# Side-chain replacements in a minibinder against a Bacteroidales acyltransferase

Target acyltransferase sequence: MNRILFYLLRLLAFISRSICAKWYMPLIMKAHKRVGVEFIGAPEYIHYDAFLDANPGNGGRLVIGNGCVISTKTVILTHDWSFLIGMRAINAEDIGFNDMAFKSVTIGEHSFIGAGAIVLPGTKIGKYCIIGAGAVIKGNIEDYSIMIGNPAKKYADVREWGEHLISKYDR

Starting 64-residue binder: SFDGLSPAERKAGRINAFDQMVDSAFQIVDIDNAGDKSDAAVARVEELTERLIRNAPILIELLQ

Computed backbone of the complex, before any changes:
């Protein structure tokens, strides 16, 4: 039942783009809320093919701030099963596996997640951040950061970049 | 049926049908999320599902 209703809402969202675009974001949000994604306010846009992994029952919460843009082919993860292999390699019991395997992700308000970016478990992205296309993000990302690459590095401050953009144009 | 309607009237009819499908889908999801399995909830879900089925041809048309 849960997956059927999720996919129904996504199908309706996809169709809404051609007949009644006002429903696109409400349908996308309803679908993701159903599978455990938490929203503060409303995102500006989430592409329908974005993979938003939420595991709130296991301690891997996904919280998306107001006004965020999540681009096509993004992957946001709140769990990592590779820890199972690490534990097996040292013959450890499954003590604490869920604590290792599930970690929350937060995305601060008005942040942009570029196409094909991967956000790893435990990542905290601040407000007004720009995550470059194809970037792989892990860790605590300071407010107003432009992050690029794999592993991602801070390229610039968003505010300085904004001032530079304005200086180029007569506004 | 939208036979005999202008292009604008046909578009308005499709938009209205789609709005009703979204409303039905939201209500079904809300009932399911609440975990309400009472006879009244089951009957309501059946009614809402029938509404979705009545409007299903519009989904097929829009996918073309």
């Amino acid at each position: 039942m849960n997956r059927i209703l999720f996919y129904l809402l996504r199908l309706l969202a996809f169709i809404s783009r051609s007949i009644c675009a006002k429903w696109y974001m409400p349908l996308i949000m309803k679908a993701h809320k159903r599978v455990g994604v938490e929203f503060i306010g409303a995102p500006e846009y989430i592409h329908y093919d974005a993979f938003l992994d939420a595991n709130p029952g296991n301690g891997g919460r996904l919280v998306i701030g107001n006004g965020c843009v999540i681009s096509t082919k993004t992957v946001i993860l709140t769990h990592d099963w590779s820890f199972l292999i690490g534990m097996r390699a040292i013959n450890a019991e499954d003590i604490g596996f869920n604590d290792m395997a599930f970690k929350s992700v937060t995305i601060g308000e008005h942040s942009f997640i570029g196409a094909g970016a991967i956000v790893l478990p435990g990542t905290k992205i601040g407000k007004y951040c720009i995550i470059g296309a194809g970037a792989v993000i892990k860790g605590n990302i300071e407010d107003y950061s432009i992050m690029i690459g794999n592993p991602a590095k801070k390229y610039a401050d968003v505010r300085e970049w904004g001032e530079h953009l304005i200086s180029k144009y007569d506004r | 049926s939208f036979d005999g309607l202008s292009p604008a009237e046909r578009k308005a009819g499709r938009i209205n049908a789609f709005d009703q499908m979204v409303d039905s889908a939201f209500q079904i999801v809300d009932i399911d999320n609440a975990g309400d399995k009472s006879d009244a909830a089951v009957a309501r879900v059946e009614e809402l599902t029938e509404r979705l089925i009545r409007n299903a041809p519009i989904l097929i048309e829009l996918l073309q």

The site lies in the target's N-terminal helices, where a hydrophobic surface including L5, L9, L12, I15, I19, W23 and L27 is bordered by basic K22, K30 and R34. The starting binder meets it mainly through helix 1, with support from helix 2. All structures and binding effects here are model predictions, and experiments could show otherwise. Each mutant is made from, and compared with, the best design so far, called the incumbent.

## 1. D19I and F26V

With D19I and F26V, the binder is expected to bind far less tightly. In the incumbent, D19 forms a salt bridge with target K22 and a hydrogen bond with W23, while F26 lies against target L9, W23, P26, L27 and K30. The mutant cannot be placed reliably. Losing the polar contacts or the broad aromatic ring could be responsible.

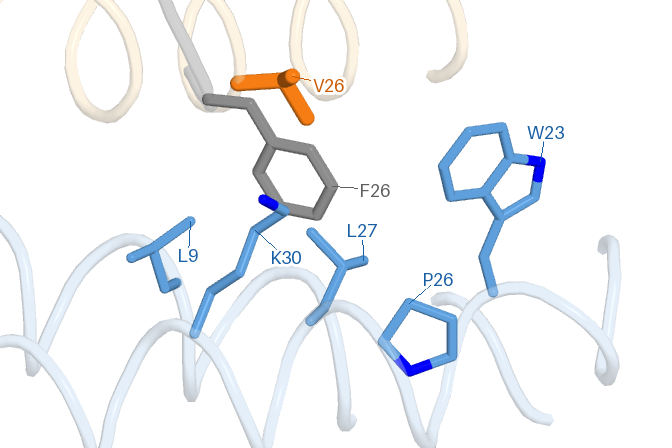
F26V near target L9, W23, P26, L27 and K30, with the old side chain gray, the new one orange and target residues blue. These views use one predicted model apiece and draw its polar contacts as dashes; the text counts only contacts that most of the models share.

## 2. D32M

Adding D32M should make binding much weaker. Binder D32 rests against target L5 and pairs with R34. No dependable complex emerges with methionine, which suggests that added hydrophobicity cannot make up for the missing charge.

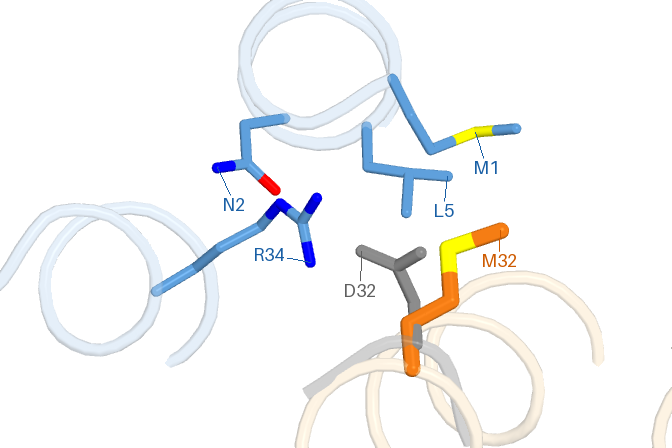
D32M laid onto the earlier design's pose, near target M1, N2, L5 and R34.

## 3. D19G and N33Q

The D19G/N33Q mutant looks like a far worse binder in the model, with an uncertain binding mode. Glycine removes the side chain that engages target K22 and W23 and may loosen helix 1. Glutamine lengthens the amide that hydrogen-bonds to target R34. Their effects cannot be separated.

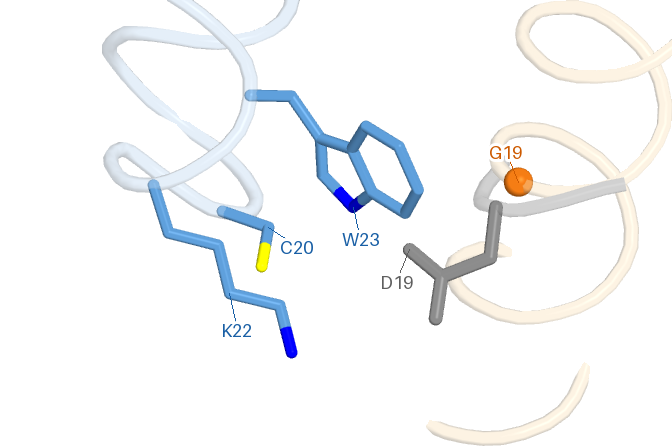
D19G near target C20, K22 and W23.

## 4. N33D

Predicted binding after N33D is far better than the incumbent's. The hydrogen bond to target R34 becomes a salt bridge, alongside that from binder D32. Aspartate keeps asparagine's reach while complementing the arginine's charge, which probably explains the gain. Binder L59 also takes over from L62 against target I19. N33D is carried forward.

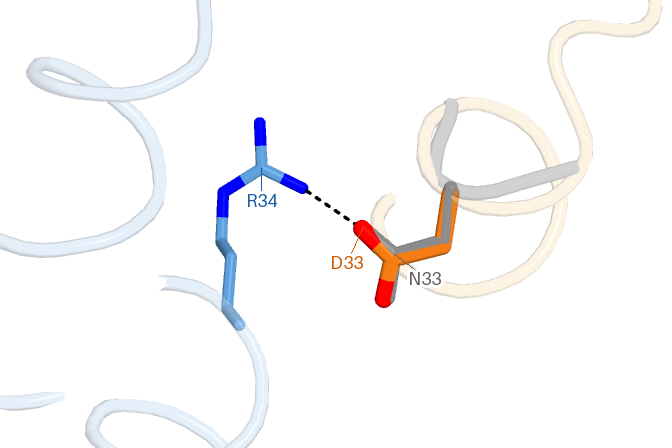
N33D beside target R34.

## 5. I28N

If the binder undergoes I28N, the complex is predicted to form much less readily. Binder I28 sits against target L5, and the mutant has no well-defined placement. A polar amide is presumably a poor partner for that leucine.

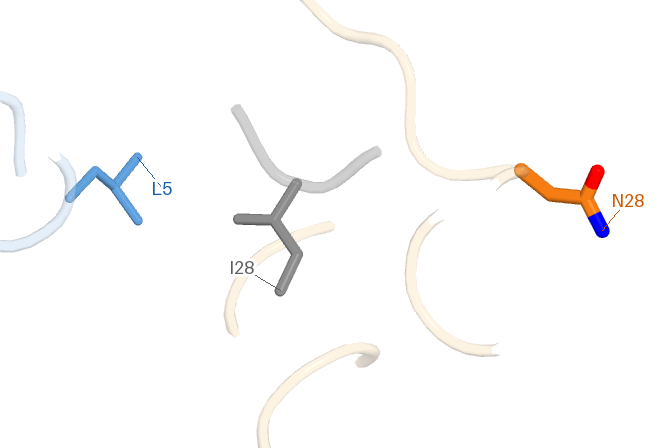
I28N laid onto the earlier design's pose, beside target L5.

## 6. I15V and L52F

With I15V and L52F, the binder is expected to bind more tightly. Binder position 15 only grazes target I19 and C20, before and after. In helix 2, L52 just reaches target L8, whereas F52 settles against both L8 and L12. The added nonpolar contact is a plausible cause, though this mutant isolates neither replacement. Both are kept.

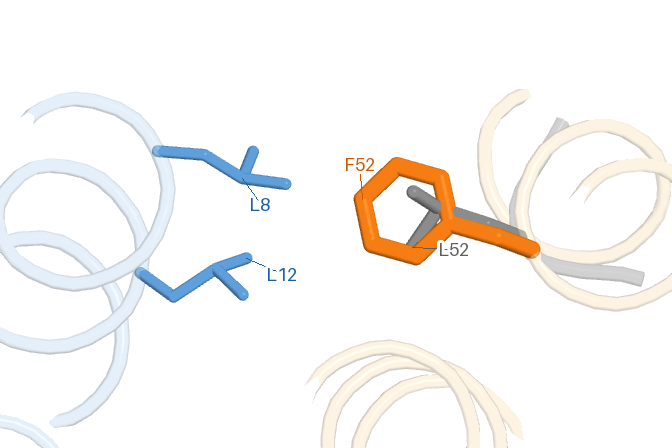
L52F beside target L8 and L12.

## 7. A25N

Adding A25N should weaken binding greatly. Binder A25, in helix 1, makes only light contact with target L9 and L12, yet with asparagine the model finds no convincing complex. The space may be too narrow or too hydrophobic for an amide.

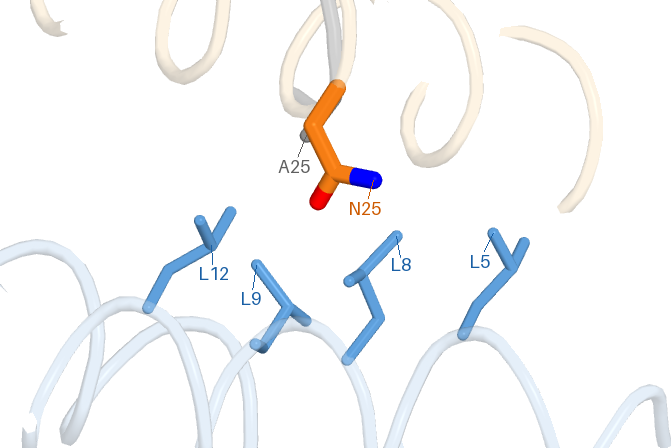
A25N near target L5, L8, L9 and L12.

## 8. F18Y and A25Q

The F18Y/A25Q mutant is modelled as a much poorer binder and cannot be positioned with certainty. Binder F18 nestles among target L12, I15, S16, I19, W23 and L27, where a hydroxyl could be costly to bury. However, glutamine at 25 may suffice to explain the loss, as asparagine alone has a similar effect.

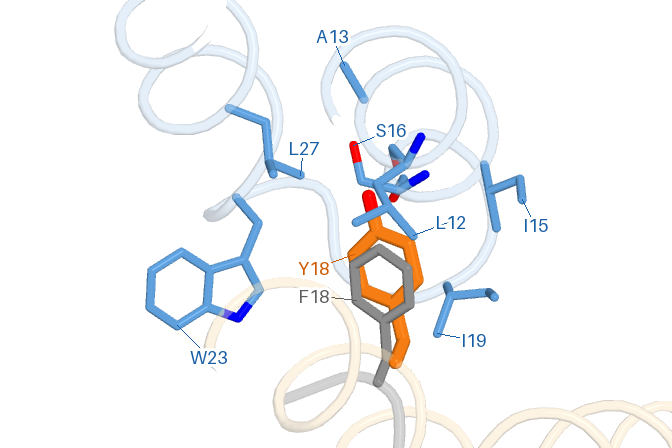
F18Y laid onto the earlier design's pose, among target residues including L12, I15, I19 and W23.

## 9. D19T

Computed binding after D19T is better than the incumbent's. By this stage binder D19 hydrogen-bonds to target W23 but no longer pairs with K22. Threonine preserves the hydrogen bond and also presses against W23, while binder V15 gains firmer contact with target C20. Offering both a hydroxyl and a methyl group seems to suit the tryptophan. D19T joins the incumbent.

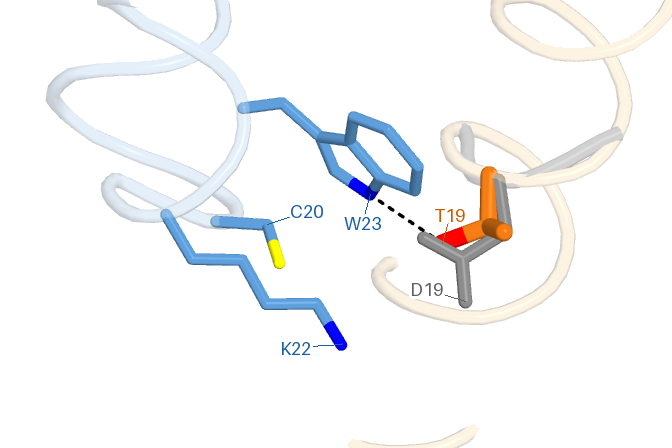
D19T near target C20, K22 and W23.

## 10. D30I and L59M

With D30I and L59M, the complex is predicted to form far less readily, and its geometry is unresolved. Isoleucine cannot keep the salt bridge from binder D30 to target K30, and methionine puts a more flexible chain where L59 meets target I19. Either could account for the loss.

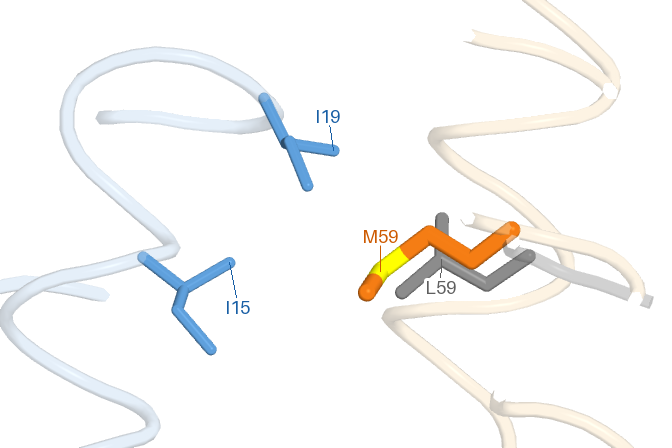
L59M near target I15 and I19.

## 11. A41S

With A41S, the binder is expected to bind about as tightly. Neither alanine nor serine at this helix 2 position makes lasting contact with the target, consistent with the neutral result. The incumbent keeps A41.

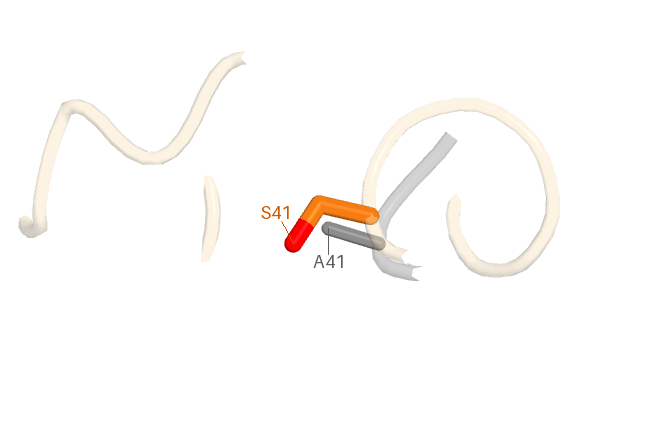
A41S, with no target residue close enough to be drawn.

## 12. V15I

Adding V15I should make little difference to binding. Both side chains lie against target C20, and V15 is retained. Because this restores the starting residue, it points to L52F as the main source of the gain in mutant 6, although the background now includes T19.

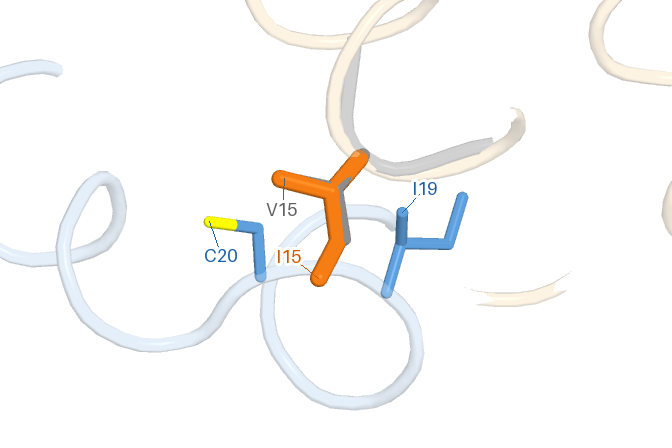
V15I near target I19 and C20.

## 13. A25K

The A25K mutant looks far worse than the incumbent in predicted binding, and no trustworthy arrangement is found. A long, charged side chain replaces the methyl group facing target L9 and L12. As with asparagine, bulk, polarity or both may be at fault.

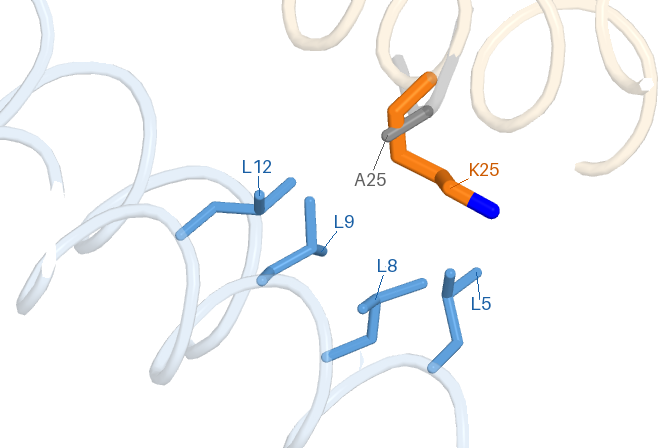
A25K near target L5, L8, L9 and L12.

## 14. A25Y and F52Y

Modelled binding after A25Y and F52Y is much worse, with the binder's position left in doubt. One replacement puts a large ring beside target L9 and L12, and the other adds a hydroxyl to the ring that meets L8 and L12. Crowding at 25 would fit every replacement tried there, but F52Y may contribute.

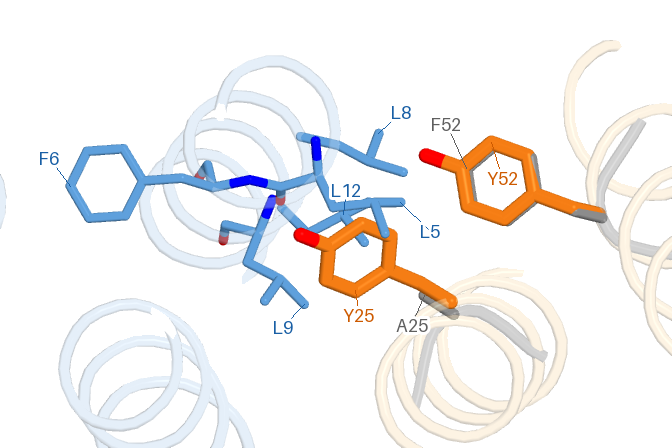
F52Y and A25Y laid onto the earlier design's pose, near target L5, F6, L8, L9 and L12.

## 15. R14D

If the binder undergoes R14D, the complex is predicted to form less readily. Binder R14 only brushes target I19, whereas D14 lies against it. Binder V15 also gains contact with I19, K11 hydrogen-bonds to the backbone of target S18, and L59 shifts from I19 to target L12. These contacts do not clearly explain the decline, though a carboxylate against isoleucine may be unfavorable.

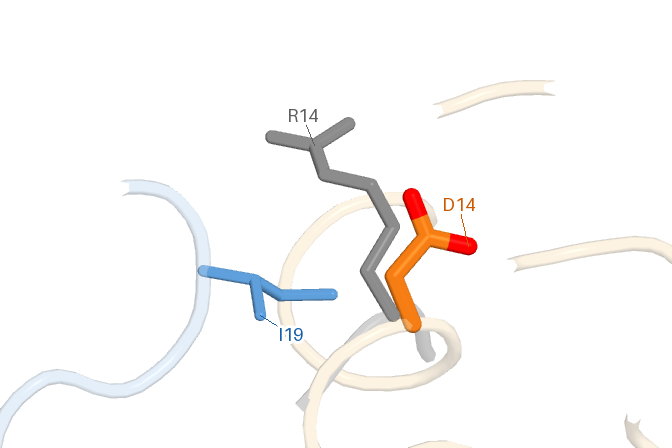
R14D beside target I19.

## 16. R14K

With R14K, the binder is expected to bind roughly as tightly. Lysine keeps the positive charge and the marginal contact with target I19, so a long basic side chain of either kind appears acceptable. R14 stays.

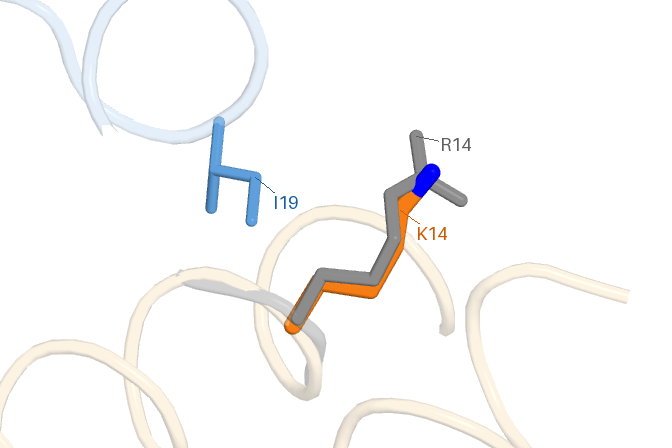
R14K beside target I19.

## 17. F52W

Adding F52W should make binding much weaker. Binder F52 contacts target L8 and L12, but tryptophan retains only L8, and binder F18 loses contact with target L27. The larger ring probably fits poorly and disturbs packing farther along the interface.

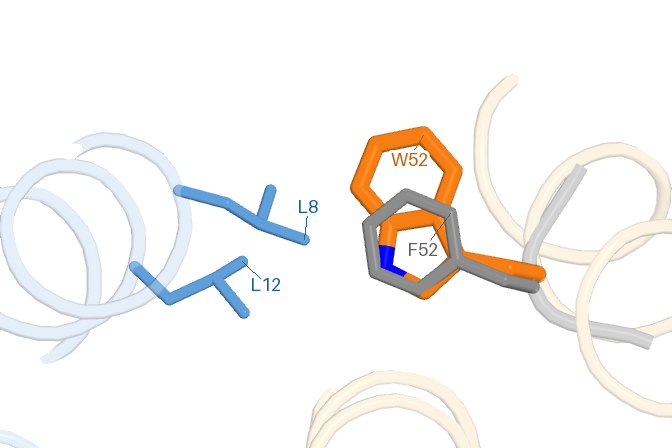
F52W beside target L8 and L12.

## The resulting design

The best design is mutant 9, which carries I15V, D19T, N33D and L52F. Its interface is predicted with confidence, and its computed binding is far better than that of the starting binder.

Final sequence: SFDGLSPAERKAGRVNAFTQMVDSAFQIVDIDDAGDKSDAAVARVEELTERFIRNAPILIELLQ

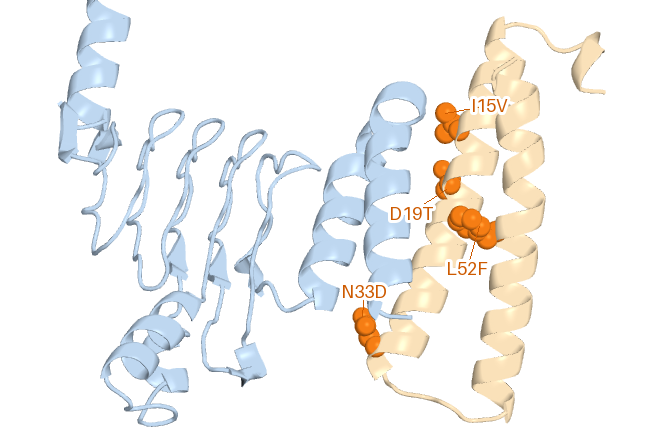
The final complex, with the target pale blue, the binder pale orange and side chains that differ from the start as orange spheres.

## What the target wants from a binder

The predictions favor a hydrophobic face on helix 1. Binder F18, V22 and F26 cover the target surface around W23 and L27, while I28 and V29 meet target L5. Of these, only position 28 is varied alone, and asparagine there is strongly disfavored. Position 19 does best with threonine, which offers target W23 both a hydrogen bond and nonpolar contact. From helix 2, L59 meets target I19, and phenylalanine at 52 suits target L8 and L12 better than tryptophan and probably better than leucine.

At the basic edge, the predictions favor aspartates at binder positions 32 and 33, both paired with target R34. Binder D30 pairs with target K30, although its contribution is not isolated. There is some latitude elsewhere in the binder: valine or isoleucine at 15, arginine or lysine at 14, and alanine or serine at 41.

The changes to avoid, according to the model, are removing the charge at 32, placing aspartate at 14, enlarging F52 to tryptophan, and replacing A25 with a larger polar or charged side chain. That alanine makes little contact, but it appears to leave little room.